A nanobody for the Nitrospina RdgB/HAM1 pyrophosphatase, one mutation at a time

Let me start with a phenylalanine. It sits on a strand near the beginning of our target, the non-canonical purine NTP pyrophosphatase of the RdgB/HAM1 family from Nitrospina sp. Just before it comes an aspartate; just after it come a valine, a glutamine and another valine. So the site offers grease with a negative charge at its edge, and a lysine not far away. Enzymes of this family clear damaged purine nucleotides before they can reach DNA.

Everything I show, poses and effects on binding alike, is computed from modeled structures, and none of it has been tested in the lab.

The target sequence is: MLDQFKFVTGNPNKAREVGEILNLPIDFVQVADLFEVQSPDLDVVVRHKAQQAYESLQYPVMVEDSGLLFHAWNGLPGALVKWFEESVGCEGMLKMMEGFVERGATAMCYFAVYDGCNMKIARGQVRGTLSNRMRGKNGFGWDVIFIPEGHEKTYGELSSKDKNTISHRRRALEELKLILK
The starting nanobody is: DVQLVESGGGLVQAGGSLRLSCAASGFTFSKSFMYWGRQAPGKGREWVSGITLSGGFKAYASSVKGRFTISRDNAKNTLYLQMNNLKPEDTALYYCVKSDIFVGRNTFSDSFPDYWGQGTQVTVSS

Predicted structure:
């Protein structure tokens, strides 16, 4: 199913999680100097990334973009969350939230597949809340501050197996399976 | 012009160790994926190991995993291969390889467009 695509990602953790979810070894490809659009909107980012990856490889691609949407910030940082992680860290993001009563957040994952002619988008999201402090040692990125709805633990406190049964990435992959049928 | 100069090869007895180096110039080393390849006598070129831009991810052929360690020093524009517990089957001409594409699998499936050095000979005697 996905073996017809090259999975282009700068983050090996994303490829590892995809492989764990699908219970298959998943290759990834990185392209040096791949041009990427910067936007809070995952749809804009993932579509452009798919086009650029295809142009570079001249072969069908799959790409991914993930984001964390703070409800109090009207969906920011969204796809720009990596900039916040690198600039202020998870601790900094939580400190910036101290002035807000609303602590709802949504984790989002978009996959795009593109063969040069047709682009298809699969989406997954998980509603939840921001924790009061960083918790957990598992996962990557902002996993230590995101508590998925229906759970008391952050993604960072869940095992990889438990995270992968409920995550935004799993939900996006399930949709991708349906649209690739 | 891209230049890749390998060194550190030689004759070693089985079970021994060697450290290969590759001095790189003519491009931005820190923005290039790097690989080691090898070619045994009478055989095609074989992918050995690869490393991402920062060194945050490293991949190895199954035949060398656990014995070989790839590393890079972006400040010195140098790629390394530490080879331990060498076997006669490791005898080959070892190449430093530059690429704009990194493949997580143990292959050169997209050998487009790769630059290869001249190689350094490693000979493992039994």

I number both chains sequentially as shown, so these are not standard antibody numbers. The phenylalanine is target F28, and its acidic neighbor is D27.

The first design carries two mutations, F57→Y in CDR2 and T107→G in CDR3. The starting nanobody has no pose we can trust, so I can't say what F57 or T107 touched. Here is the call for F57→Y with T107→G: predicted binding is up. A readable pose appears, with Y57 against target P12 and F28, while G107 has no lasting contact. An aromatic ring suits that greasy pair, but the two changes came together, so neither gets the credit. Both carry forward, and this is now the reference.

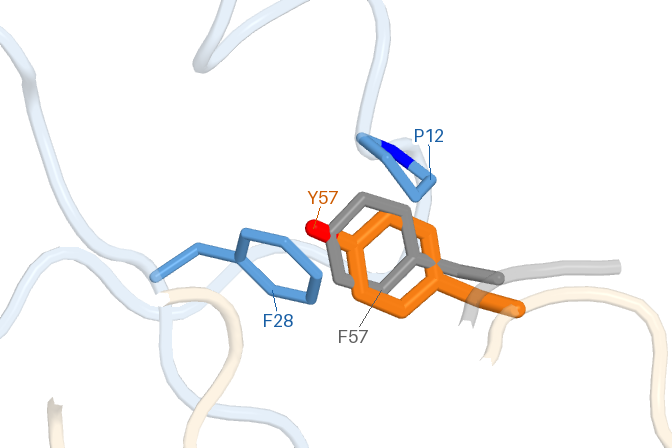
Close-up of F57→Y, with the old side chain in gray, the new one in orange, and target residues P12 and F28 in blue. The close-ups each come from a single predicted structure, whose polar contacts are dashed; some don't hold up in repeat predictions, and the text doesn't count them.

Now G104→Q, in CDR3. G104 uses its backbone twice, hydrogen bonding to target D27 and pairing with the backbone of F28. Applied to this binder, G104→Q is predicted to be neutral for binding the target. Q104 keeps the F28 pairing, lies against D27 and F28, and adds a side-chain hydrogen bond to F28's backbone. Nearby, binder R105 gains a salt bridge with D27 but loses its own backbone hydrogen bond there. Perhaps the gains and losses cancel. The reference stays.

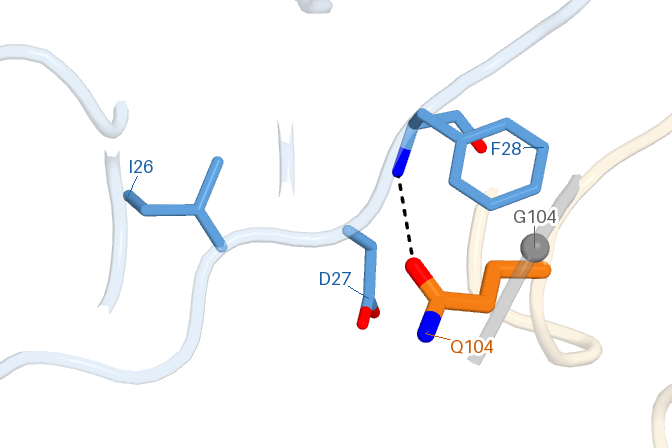
Close-up of G104→Q, with target residues I26, D27 and F28.

Over to CDR1 for F33→L. F33 lays its ring over target Q30, V31 and A32. I'd call F33→L a clear loser for binding the target, by a wide predicted margin. The model no longer settles on a trustworthy pose, so there are no new contacts to read. Leucine is greasy too, so my inference is that the flat aromatic surface matters here. We keep the reference.

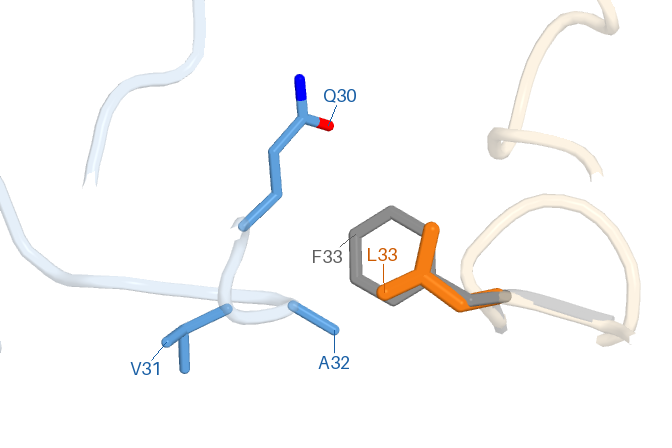
Close-up of F33→L, the variant laid onto the earlier design's pose, with target residues Q30, V31 and A32.

The next design is Y57→N, back in CDR2, where Y57 rests on target P12 and F28. Shown here is this binder carrying Y57→N, which is predicted to underperform the reference badly in binding the target. Again the pose dissolves. Asparagine is small and polar, and probably can't replace a ring against proline and phenylalanine. The tyrosine stays.

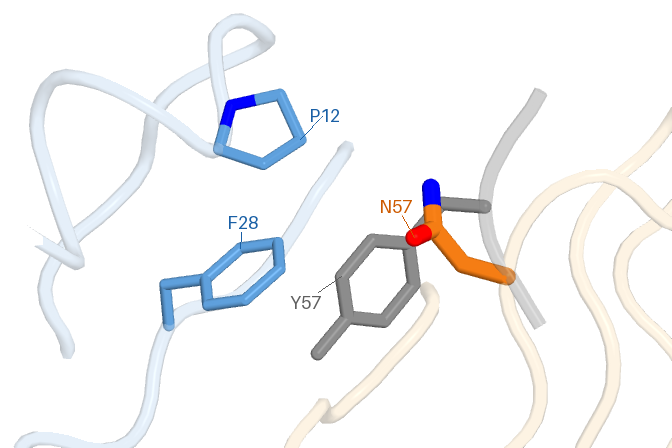
Close-up of Y57→N, with target residues P12 and F28.

N106→H takes us to the tip of CDR3. In this reference N106 only grazes target D27. Under the N106→H variant, interaction with the target is predicted to be disfavoured, plainly though not drastically. No reliable pose comes back, so the contacts can't tell us why. The bulkier histidine ring may simply be awkward in this loop. N106 remains for now.

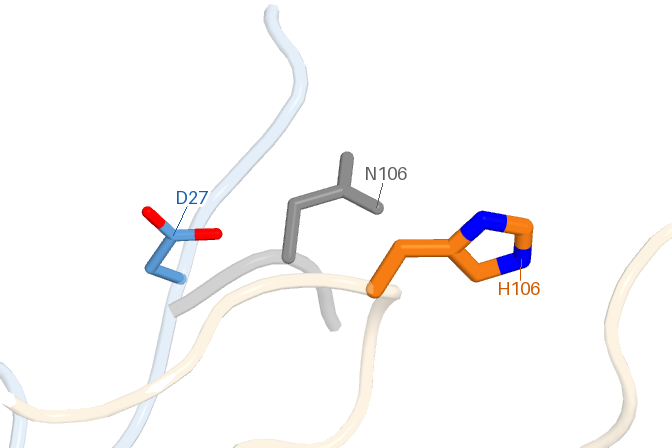
Close-up of N106→H, with target residue D27.

F102→Q is also in CDR3. F102 covers target F28 with its ring and pairs backbone to backbone with Q30. Here is the call for F102→Q: predicted binding is sharply down. The model loses its confident placement altogether. A polar amide in place of an aromatic ring likely gives up the greasy contact with F28. The reference is unchanged.

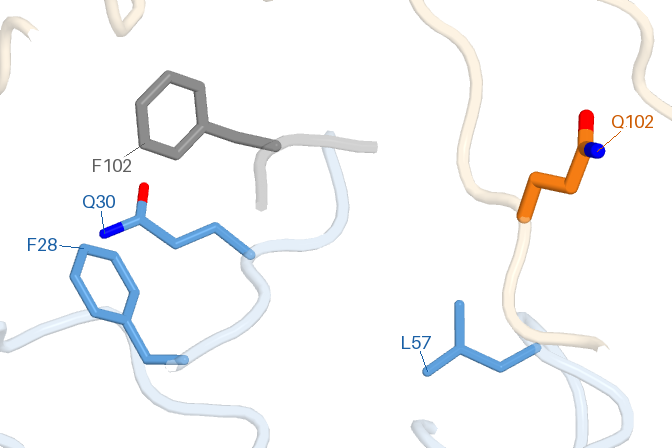
Close-up of F102→Q, the variant laid onto the earlier design's pose, with target residues F28, Q30 and L57.

Two positions back, we have D100→N. D100 pairs with the backbone of target A32, and its side chain does little else. Applied to this binder, D100→N is predicted to be beneficial for binding the target. N100 keeps the backbone pairing and now also lies against A32. Removing a negative charge may help too, on a site with acidic residues of its own. We carry D100→N forward, and it defines the new reference.

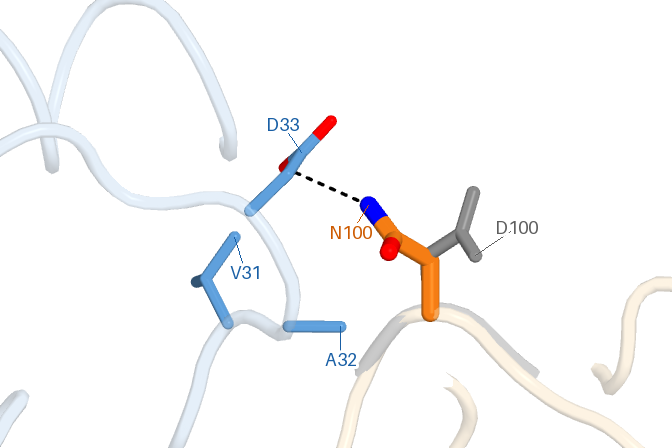
Close-up of D100→N, with target residues V31, A32 and D33.

We return to the loop tip with N106→G. In the present reference N106 is busier than before, hydrogen bonding to target D27 through both backbone and side chain. I'd call N106→G a winner for binding the target, with a large predicted gain. Yet G106 makes no lasting contact, so the contacts don't explain the result. One possibility is that glycine's flexibility lets the loop settle better, which would also fit the poor showing of bulky histidine. N106→G joins the reference.

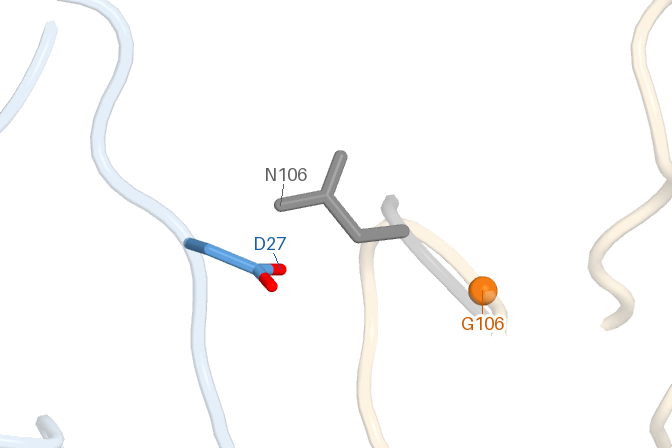
Close-up of N106→G, with target residue D27.

Further along CDR3 comes S109→D, starting from a serine with no lasting hold on the target. Shown here is this binder carrying S109→D, which is predicted to outperform the reference in binding the target. D109 forms a salt bridge with target K6, and binder I101 now nestles against V29. Opposite charges meeting is the likely reason. This mutation carries forward into the reference.

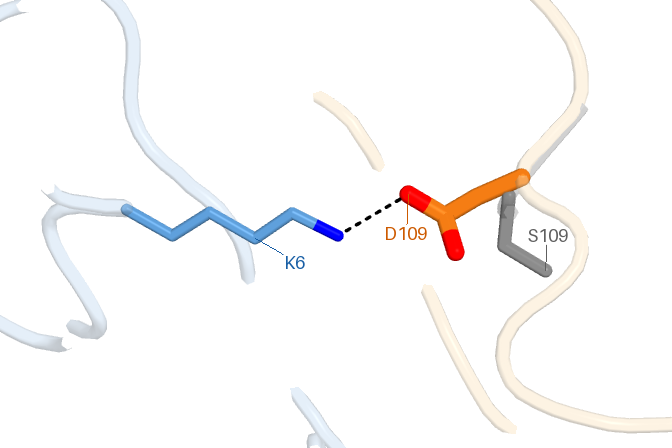
Close-up of S109→D, with target residue K6.

Next is G104→D, at a position we've visited. G104 still holds D27 and F28 through its backbone. Under the G104→D variant, interaction with the target is predicted to be strongly disfavoured. D104 keeps the F28 pairing and touches its ring, but puts a negative charge close to D27. The backbone hydrogen bonds from 104 and R105 to D27 disappear, while I101 and F112 shift to new partners. Repulsion between like charges is the natural suspect, since neutral glutamine was tolerated here. The glycine stays.

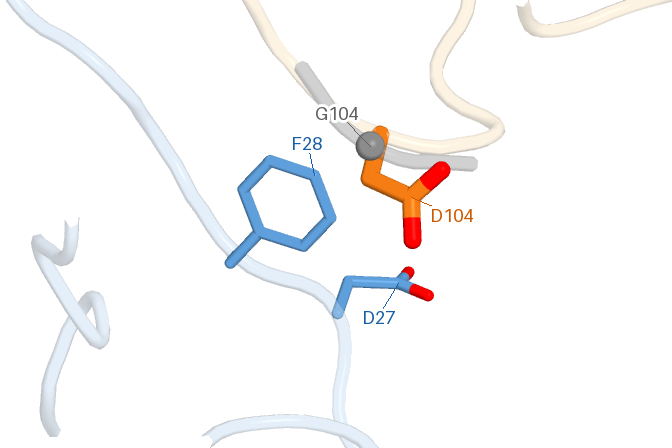
Close-up of G104→D, with target residues D27 and F28.

Now a pair, F33→W and F102→Y. F33 covers target Q30, V31 and A32; F102 covers F28 and pairs with the backbone of Q30. Here is the call for F33→W with F102→Y: predicted binding is far down. There is no dependable pose. Both replacements are aromatic, so aromaticity alone doesn't seem to be enough, but we can't say which change does the damage. Neither is kept.

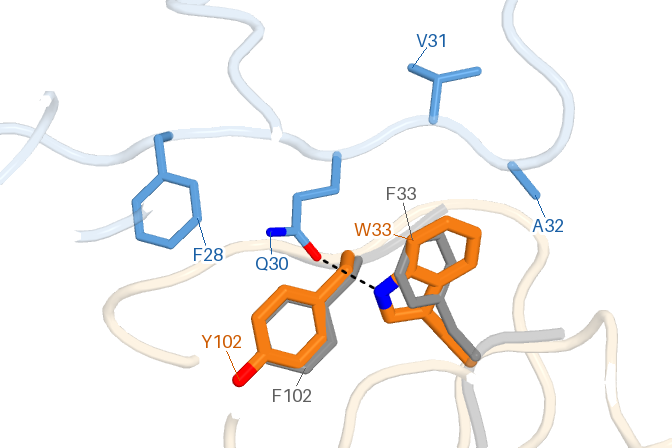
Close-up of F33→W and F102→Y, with target residues F28, Q30, V31 and A32.

Another pair is F33→Y with Y57→G. F33 makes the contacts you know, and Y57 covers P12 and F28. Applied to this binder, the pair is predicted to be severely detrimental to binding the target. Y33 keeps all its neighbors and even adds a hydrogen bond to Q30, whereas G57 touches nothing lastingly. Contacts from N100, F102 and G104 weaken as well. I suspect the missing ring at 57, given what asparagine did there, but the pair isn't separated. The reference holds.

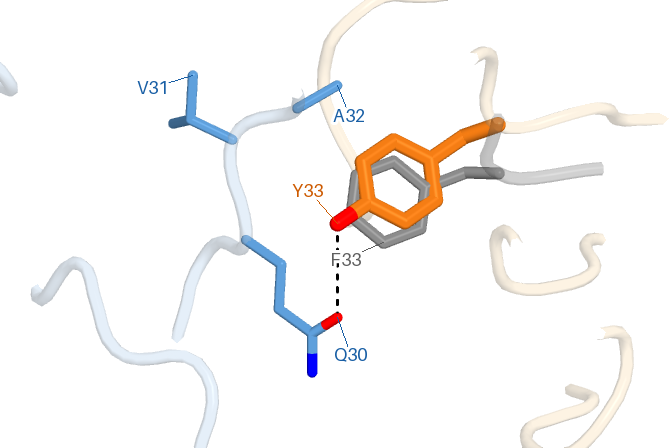
Close-up of F33→Y, with target residues Q30, V31 and A32.

N100→I and F102→Y also arrive together. N100 pairs with and lies against A32; F102 covers F28 and pairs with Q30. I'd call N100→I with F102→Y a heavy loser for binding the target, as predicted. I100 only skims its surroundings and loses the A32 pairing. Y102 keeps its backbone link to Q30 but not its cover over F28. Y57 and I101 lose contacts too, and F112 moves. Tyrosine's added polarity may suit F28 less well, though the blame can't be divided. Both are dropped.

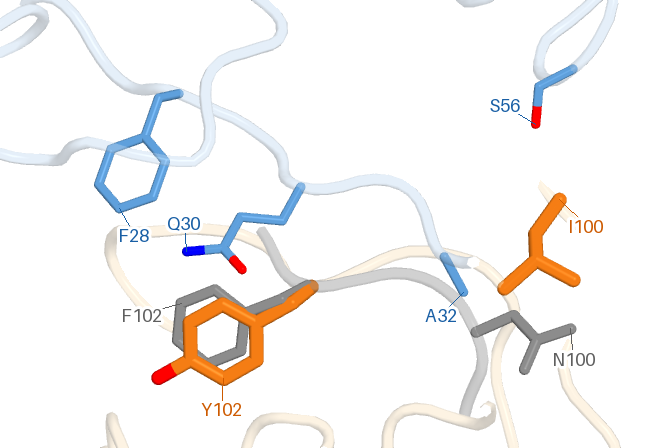
Close-up of N100→I and F102→Y, with target residues F28, Q30, A32 and S56.

T52→Y is in CDR2, where T52 just skims target Q30. Shown here is this binder carrying T52→Y, which is predicted to underperform the reference by a long way in binding the target. Y52 gains a hydrogen bond and good contact with Q30, but Y57 comes off both P12 and F28, and N100 comes off A32. The larger side chain probably crowds out better contacts. Threonine stays.

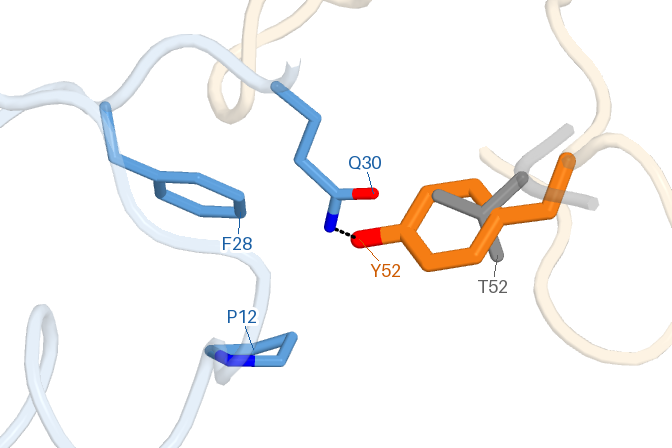
Close-up of T52→Y, with target residues P12, F28 and Q30.

Y57→D puts an acid where Y57 covers P12 and F28. Under the Y57→D variant, interaction with the target is predicted to be greatly disfavoured. D57 finds no lasting partner, I101 leaves V29, and G104 loses its hydrogen bond to D27. A charged, ringless side chain is a poor match for a greasy patch. The reference keeps its tyrosine.

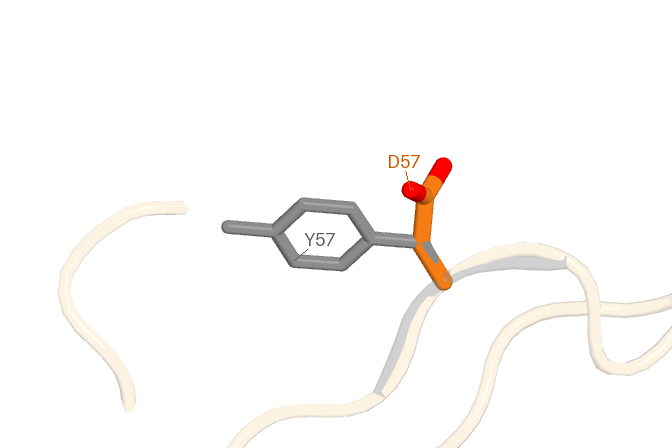
Close-up of Y57→D, the old binder laid onto the new pose, with no target residue close enough to be drawn.

With F33→G, we remove the side chain that covers Q30, V31 and A32. Here is the call for F33→G: predicted binding is down, and by a lot. No believable pose survives. Glycine has no side chain to cover those residues, which probably accounts for it. F33 stays.

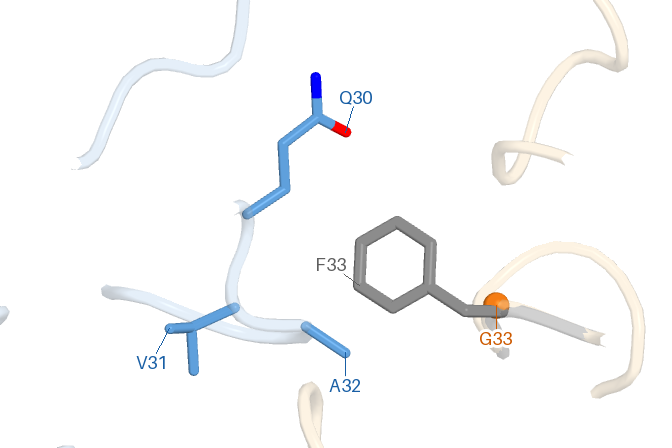
Close-up of F33→G, the variant laid onto the earlier design's pose, with target residues Q30, V31 and A32.

So the best design overall is the one carrying F57→Y, T107→G, D100→N, N106→G and S109→D, predicted to bind far better than the start.

The final sequence is: DVQLVESGGGLVQAGGSLRLSCAASGFTFSKSFMYWGRQAPGKGREWVSGITLSGGYKAYASSVKGRFTISRDNAKNTLYLQMNNLKPEDTALYYCVKSNIFVGRGGFDDSFPDYWGQGTQVTVSS

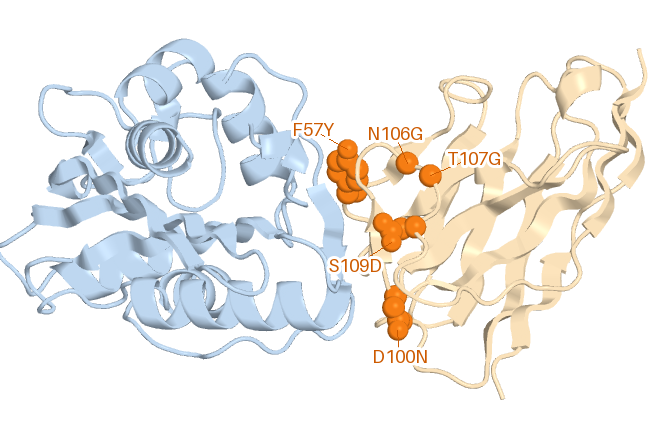
The whole final complex, with the target in pale blue, the binder in pale orange, and the side chains that differ from the start as orange spheres.

What does this target want from a binder? The predictions favor aromatic rings at three binder positions: F33 over Q30, V31 and A32, and Y57 and F102 around F28. Leucine or glycine at 33, asparagine or aspartate at 57, and glutamine at 102 each fail alone in the models. Tryptophan or tyrosine at 33, and tyrosine at 102, were seen only in failing pairs, so they remain open questions.

Charge should follow the target. The predictions favor an acid at 109, facing K6, and disfavor one at 104, beside D27, where glycine or neutral glutamine does equally well. R105 also bridges to D27 in the final model, though it was never varied. At 100, asparagine is preferred to aspartate; isoleucine there was tried only in a failing pair.

Finally, leave room. Glycine is favored at 106 over asparagine, with histidine worse still, and threonine at 52 is favored over a bulky tyrosine that gains its own contact while its neighbors lose theirs. The separate effects of tyrosine over phenylalanine at 57, and of glycine at 107, remain unresolved.